A histidine, the last residue of the motif through which c-type cytochromes hold heme, marked the binding site on the target, a cytochrome c from Oceanospirillaceae. All structures and binding changes described here were predicted by computation, not observed in experiments.

Target sequence: MKHLAKLLVSGAVAASVASTVYAAEPFEEQIKARQGFYQVVKFNMETLGDMVKGKRDYDPVTAEAAAKNIYSLSTLNNSMLWPKGSDSSAADTHAKAEIWSNFADVKQKHKAWNQAAEKLAANAGKGMGEMKASFGPVGKSCKSCHDDYKTK

Starting minibinder, 65 residues: VIPLFDDNTREGRKMRLLLEIGVVLAEIEEVKNDPEYANSPEGKARLAELYAKLEELIRKQSALD

Modelled complex:
Amino acid sequence: MKHLAKLLVSGAVAASVASTVYAAEPFEEQIKARQGFYQVVKFNMETLGDMVKGKRDYDPVTAEAAAKNIYSLSTLNNSMLWPKGSDSSAADTHAKAEIWSNFADVKQKHKAWNQAAEKLAANAGKGMGEMKASFGPVGKSCKSCHDDYKTK
Amino acid sequence: VIPLFDDNTREGRKMRLLLEIGVVLAEIEEVKNDPEYANSPEGKARLAELYAKLEELIRKQSALD
């Protein structure tokens, strides 16, 4: 209807165009699943970030819970969500193909995130200062991977 | 696997700024963990620069709220 009506104005057979429109996108389920994983990471990061910037009062119970969630997420085996070829050249994602050709570096950066997240989980509930000090390396590790393996 | 987000959305830009805030917080902690440097004139100037950068990043990120 919306896009099919546009194609009908050009004189194309609507049925053949409709069949083309329904073709499955490559890696759609895997990309949706890892985007969902990312959204949960992001939510917990933003919970702590709101305390850092003073939008939310520091609460040690909430800070510890968010930090433990980030650490737990960093321990998940998500390899099934990253099939080779599910990068931005073949799918609607910001992931670079270089992830698969530089896998040792990607694993090193993931280990850095996991280690920083463990320290954040151990320290976030001890006070605002301890939460800020341990949050920094988590943000740094995430940015390191973004800079190397994410398209704009 | 390392999380990735879309810089072309408001939520993605907010997250990028939060990661930059994290980098500055890590740099501040590194300076503080070297008390001899932190108390030197050079270290004090570096901390002032980092705190100013932190405040600017927080302002930018909060403008997207």

That histidine, target His146, met the binder's N-terminal loop. The binder's first helix lay across target Met45, Phe135 and Lys143, and its C-terminal end reached target Lys53 and Lys55. Each mutant was made from the template, meaning the best design up to that point, and compared with it. All substitutions were in the binder.

## Mutant 1

Ile2 was changed to Tyr, Asn8 to Glu and Val23 to Tyr. Ile2 had rested against target Lys109, His110 and Cys145, Asn8 had grazed Lys152, and Val23 had contacted Lys140 and Lys143. The mutant ranked far worse and could not be placed reliably on the target. Either tyrosine may have been too bulky, but the three effects were inseparable.

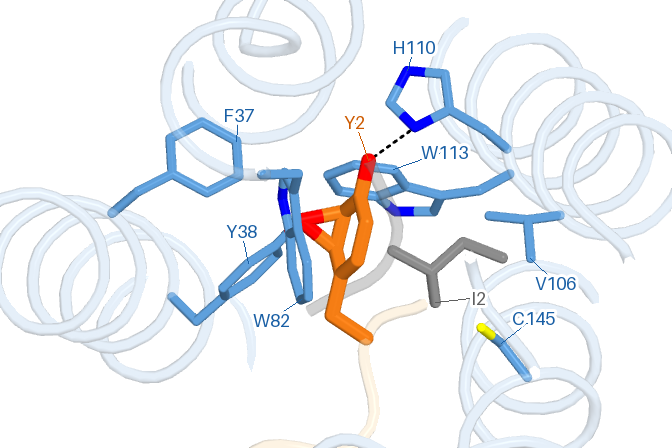
Ile2 to Tyr, with the old side chain in gray, the new one in orange and target residues, including Trp82, His110 and Cys145, in blue. In every panel, a dashed line is a polar contact in that particular model; the text goes by what most predictions agree on, which may be fewer bonds.

## Mutant 2

Loop residue Phe5, which lay against target Tyr38 and His146, was changed to Glu. The modelled interface improved, and this mutant became the template. Glu5 formed a salt bridge with target Arg34, hydrogen-bonded to Thr93 and contacted Gln35. These polar interactions apparently outweighed some lost packing at binder Pro3 and Leu4.

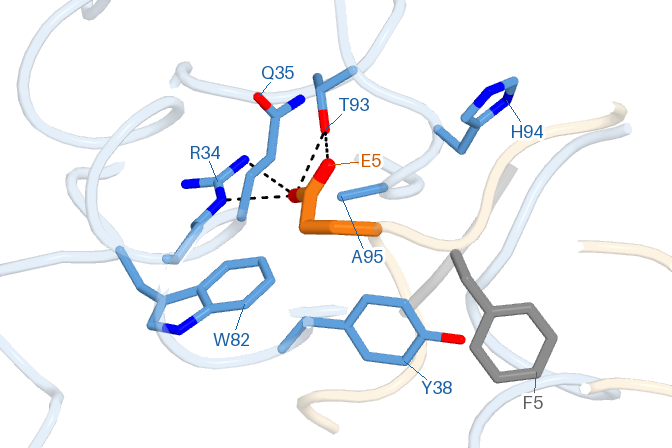
Phe5 to Glu, near target Arg34, Gln35, Tyr38 and Thr93.

## Mutant 3

This mutant combined Val1 to Trp, Arg16 to Ile and Leu25 to His. Val1 had contacted target Trp82 and Val106. In the first helix, Arg16 had sat near target Lys150, while Leu25 had brushed target Val52, Lys132, Phe135 and Gly136. The combination was predicted to impair binding severely. No dependable pose emerged, so contacts could not identify the cause.

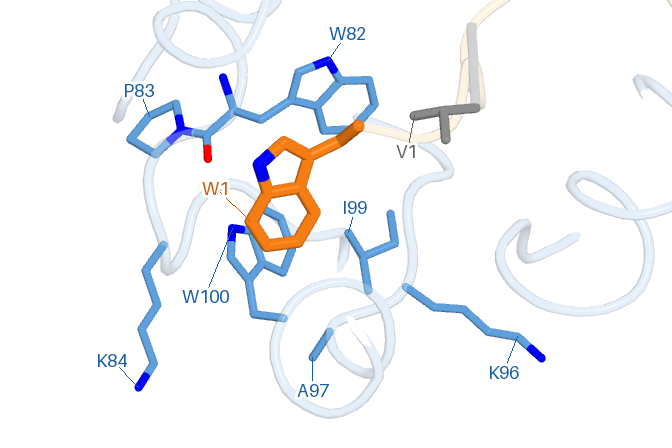
Val1 to Trp, overlaid on the template's pose beside target Trp82, Ile99 and Trp100.

## Mutant 4

Gly22, in the first helix, was changed to Asn. It had lightly touched target Gly136, Pro137, Gly139 and Lys140. The modelled interface deteriorated sharply. The binder adopted a different pose, with Asn22 against target Phe43 and hydrogen-bonded to Asn44 and Asn69. Glycine probably let the binder and target helices approach more closely than a side chain would allow.

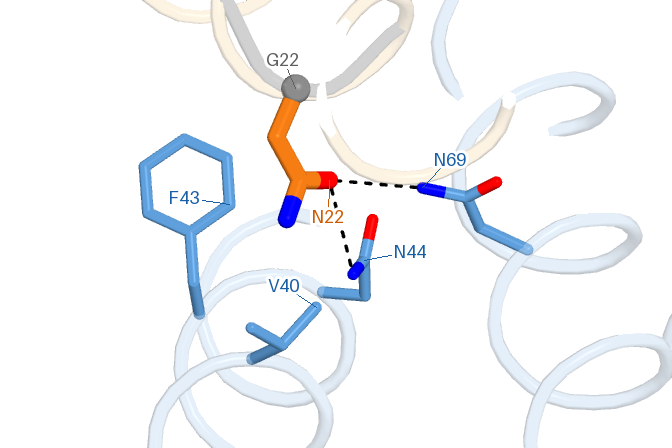
Gly22 to Asn, with the template overlaid on the mutant's pose near target Phe43, Asn44 and Asn69.

## Mutant 5

Asp7 was changed to Tyr, Lys14 to Thr and Leu19 to Ala. Asp7 had grazed target His94, Lys14 had lain near target Lys55, and Leu19 had covered target Gly139, Cys142, Lys143 and His146. The result ranked far worse, with no credible placement of the binder. Loss of the leucine's hydrophobic packing was a plausible cause, though it was not tested alone.

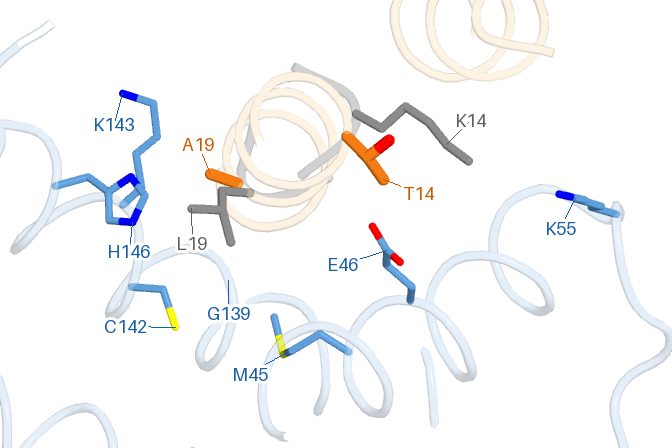
Leu19 to Ala and Lys14 to Thr, overlaid on the template's pose near target Lys55, Cys142, Lys143 and His146.

## Mutant 6

Binder Lys44, a third-helix residue with no persistent target contact, was changed to Gln. The ranking was essentially unchanged, and the template was retained. Gln44 likewise stayed out of the interface, which presumably explained why losing the charge mattered so little.

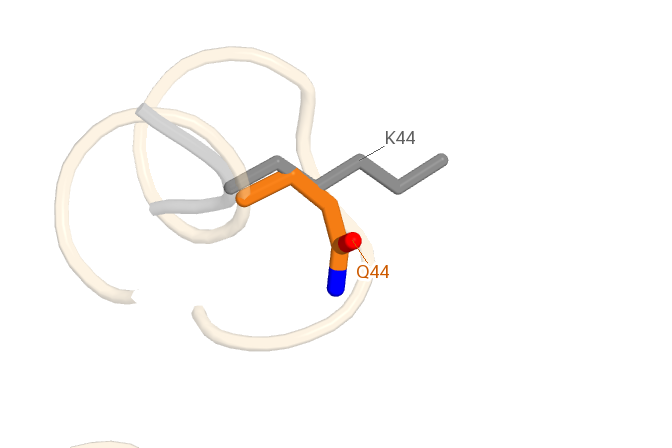
Lys44 to Gln, with no target residue near enough to be shown.

## Mutant 7

The C-terminal Asp65, which formed salt bridges with target Lys53 and Lys55, was changed to Tyr. This single substitution was predicted to impair binding greatly, and the pose became uncertain. A neutral ring could not replace those charge pairs, which likely anchored this end of the binder.

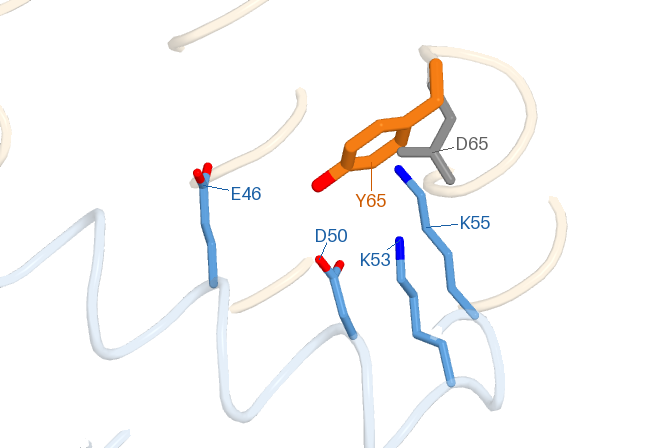
Asp65 to Tyr, near target Glu46, Asp50, Lys53 and Lys55.

## Mutant 8

Asp6 to Met was paired with Gly22 to Gln. Asp6 had made glancing contact with target His94, His146 and Lys150, and Gly22 had faced the target helix around Gly136 and Gly139. The mutant ranked worse. In an altered pose, Met6 met target Met80, while Gln22 contacted target Val40 and Phe43 and hydrogen-bonded to Asn44. The displacement again suggested too little room at position 22, although Met6 may have contributed.

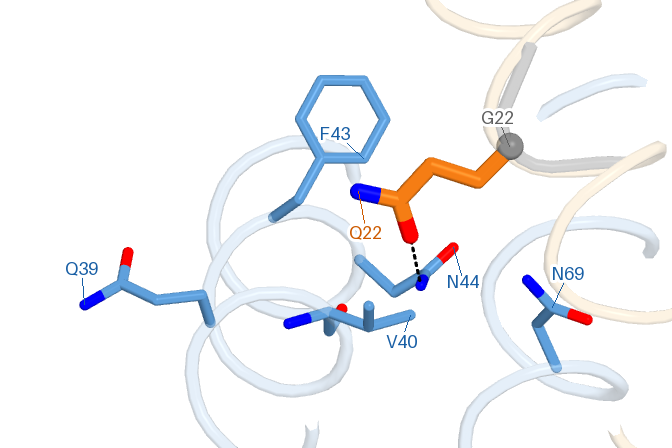
Gly22 to Gln, with the template overlaid on the mutant's pose near target Val40, Phe43 and Asn44.

## Mutant 9

Leu4 was changed to Ile and Arg16 to Glu. Leu4 had only brushed target His146 and Lys150, and Arg16 had held its positive charge near that same lysine. The pair was predicted to improve binding and was carried forward. Glu16 formed a salt bridge with target Lys150 and a hydrogen bond to His146, although it lay near the acidic Asp147. Ile4 touched target His94 and Lys150 only lightly, so the charge reversal seemed the likelier contributor, but neither substitution was isolated.

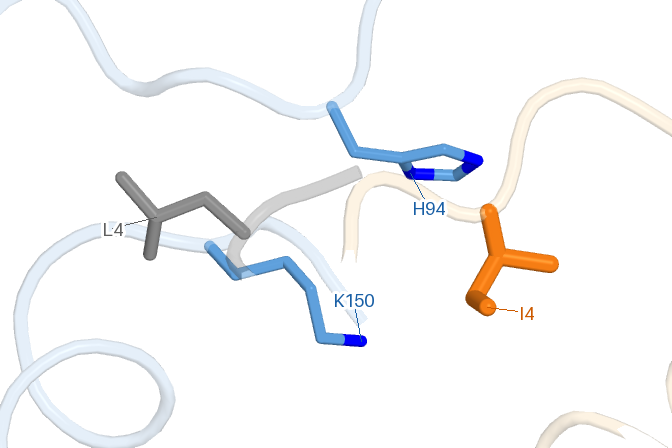
Leu4 to Ile, with the earlier binder overlaid on the mutant's pose beside target His94 and Lys150.

## Mutant 10

The substitutions were Ile2 to Phe and Glu29 to Thr. Ile2 had lain against target His146, hydrogen-bonding to it through the backbone, and Glu29 had contacted target Ala133. Predicted binding stayed about level, and neither change was kept. Phe2 had no lasting contact and Thr29 merely grazed Ala133, suggesting that the former contacts were dispensable in this template.

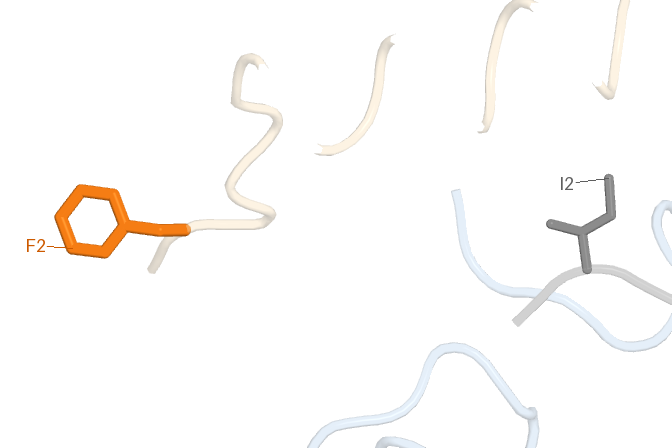
Ile2 to Phe, with the template overlaid on the mutant's pose and no target residue close enough to draw.

## Mutant 11

Pro3 was changed to Trp, Val23 to Glu and Gln61 to Trp. Pro3 had touched target Tyr38, Val23 had rested on target Lys140 and Lys143, and Gln61 had hydrogen-bonded to target Lys53. The modelled interface deteriorated. Trp3 nevertheless reached a broad target patch including Tyr38, Trp82, Ile99 and Tyr149, and Glu23 formed a salt bridge with target Lys143. Trp61 lay against target Lys53 and Lys55 without the hydrogen bond. That loss, or the loss of the valine's packing, may have outweighed the gains.

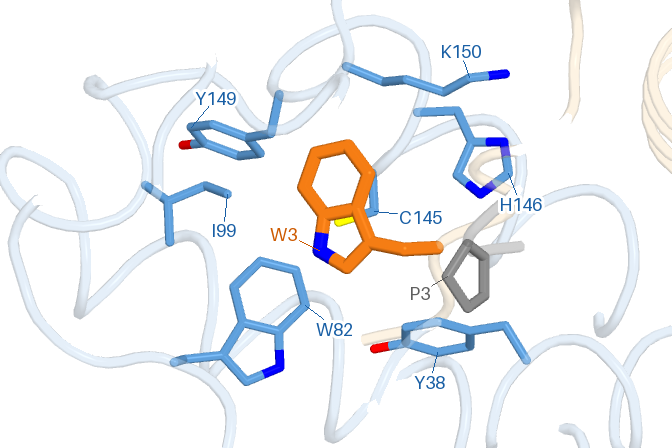
Pro3 to Trp, with the template overlaid on the mutant's pose among target Tyr38, Trp82, Ile99 and Tyr149.

## Mutant 12

Met15, which contacted target Lys42 from the first helix, was changed to Phe. The mutant ranked about even with the template and was not adopted. Phe15 kept that contact and added one with target Met45, so the position appeared to accept either hydrophobic side chain.

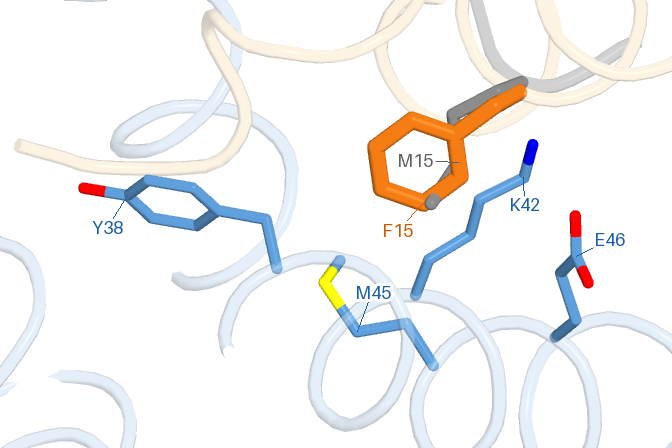
Met15 to Phe, near target Tyr38, Lys42, Met45 and Glu46.

## Mutant 13

Glu11 and Gln61 were both changed to Met. Glu11 had sat near the similarly charged target Glu46, and Gln61 had hydrogen-bonded to target Lys53. The modelled interface deteriorated markedly. Met11 contacted target Lys42, Met61 stayed against Lys53 without a hydrogen bond, and binder Lys14 came near that same positive residue. As in mutant 11, losing the amide at position 61 may have been costly, though removing the acid at position 11 could also have mattered.

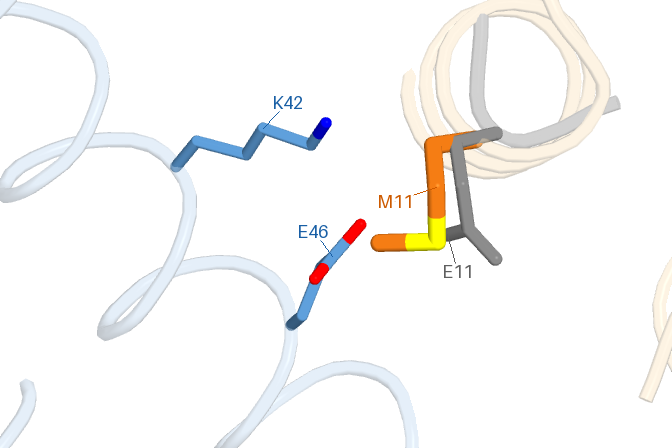
Glu11 to Met, beside target Lys42 and Glu46.

## Mutant 14

Asp7, which had no stable target contact in this template, was changed to Gly. No appreciable change in binding was predicted, and Asp7 was retained. Gly7 skimmed target His94, Lys150 and Lys152, and binder Ile4 gained a contact with target Ala95, apparently too little to matter.

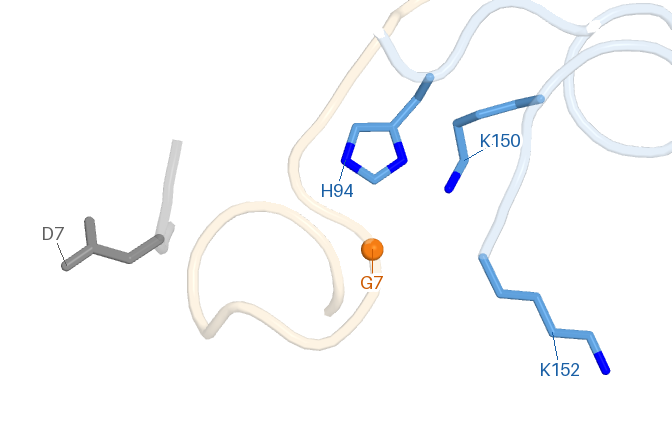
Asp7 to Gly, with the template overlaid on the mutant's pose near target His94, Lys150 and Lys152.

## Mutant 15

Val1 was changed to Thr. It had contacted target Cys145 and made a backbone hydrogen bond to His146. The mutant ranked much like the template, which stayed in place. The pose shifted and Thr1 held no consistent contact, implying that the interface depended little on the first residue.

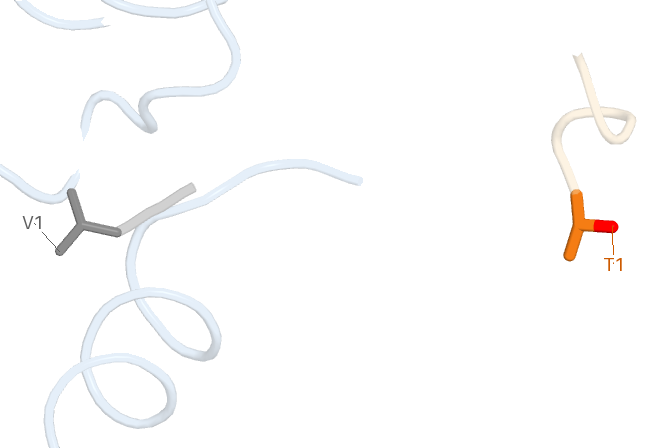
Val1 to Thr, with the template overlaid on the mutant's pose and no target residue within drawing range.

## Mutant 16

Pro3 was changed to Ile, Glu5 back to Phe and Tyr37 to Asn. Pro3 had touched target Tyr38, and Glu5 had contacted target Gln35 and Thr93 and hydrogen-bonded to the backbone of His94. Tyr37, in the binder's second helix, had lain outside the interface. This mutant ranked better and became the template.

Ile3 lay against target Tyr38, Val41 and Cys142, while Phe5 contacted target His146 and Lys150, with a backbone hydrogen bond to the latter. Asn37 remained clear of the target. Binder Ile2 and Ile4 gained contacts, although Glu16 lost its salt bridge to target Lys150. Better hydrophobic packing across the loop was a likely explanation. Glu5 had already lost its pairing with target Arg34, which may have made it easier to replace.

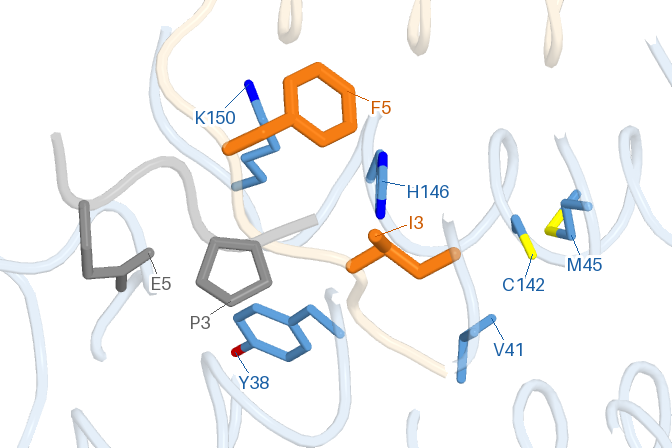
Glu5 to Phe and Pro3 to Ile, with the earlier binder overlaid on the mutant's pose near target Tyr38, Val41, Cys142, His146 and Lys150.

## Mutant 17

Leu18 to Ile was combined with Leu19 to Ala. Leu18 had covered target Met45, Glu46, Gly49 and Phe135, and Leu19 had met target Cys142 and Lys143. Together they were predicted to impair binding strongly. Of those target residues, Ile18 retained only Glu46 and Phe135, and Ala19 only Lys143. Contacts along the N-terminal loop also rearranged. The differently branched isoleucine and the shorter alanine probably left the centre of the interface underfilled, though their shares could not be separated.

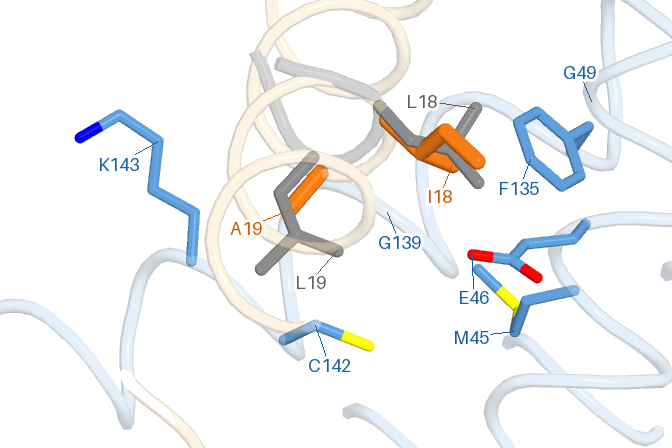
Leu18 to Ile and Leu19 to Ala, near target Met45, Gly49, Phe135, Cys142 and Lys143.

## The resulting design

Mutant 16 was the best design overall. It ranked far better than the start and had a confidently predicted interface. Its net substitutions were Pro3 to Ile, Leu4 to Ile, Arg16 to Glu and Tyr37 to Asn.

Final sequence: VIIIFDDNTREGRKMELLLEIGVVLAEIEEVKNDPENANSPEGKARLAELYAKLEELIRKQSALD

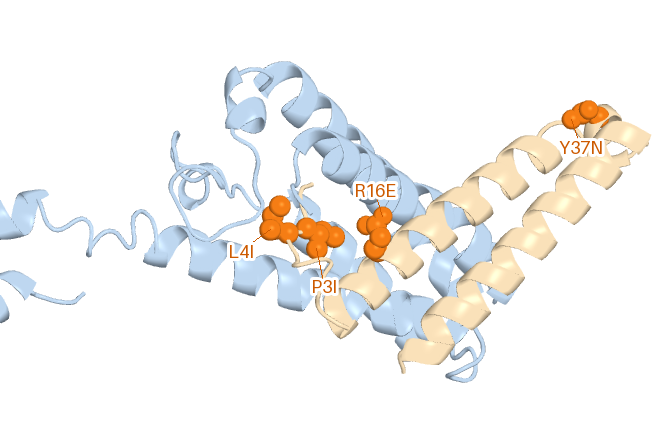
The whole final complex, with the target in pale blue, the binder in pale orange and side chains that differ from the start as orange spheres.

The predictions favored a hydrophobic N-terminal loop, with binder Ile2, Ile3 and Ile4 against the target patch around Tyr38, Val41 and Trp82. Position 5 depended on context: Glu was preferred in the starting loop, whereas the best design carried Phe alongside Ile3. In the first helix, they favored keeping Leu18 against target Met45 and Phe135 and Leu19 against target Cys142, although these were altered only in combinations, and keeping Gly22 where the helices came close.

Around this core, the favored designs met the target's lysines with acidic or hydrogen-bonding side chains. The clearest case was binder Asp65 with target Lys53 and Lys55. Combined substitutions also supported Gln61 beside target Lys53, and Glu16, which paired with target Lys143 in the final model. Binder positions 1, 7, 15 and 44 tolerated the single substitutions tried, without gain. The predictions argued against adding a side chain at position 22, shortening or reshaping the central leucines, and replacing the polar partners of target Lys53 with hydrophobic or aromatic residues.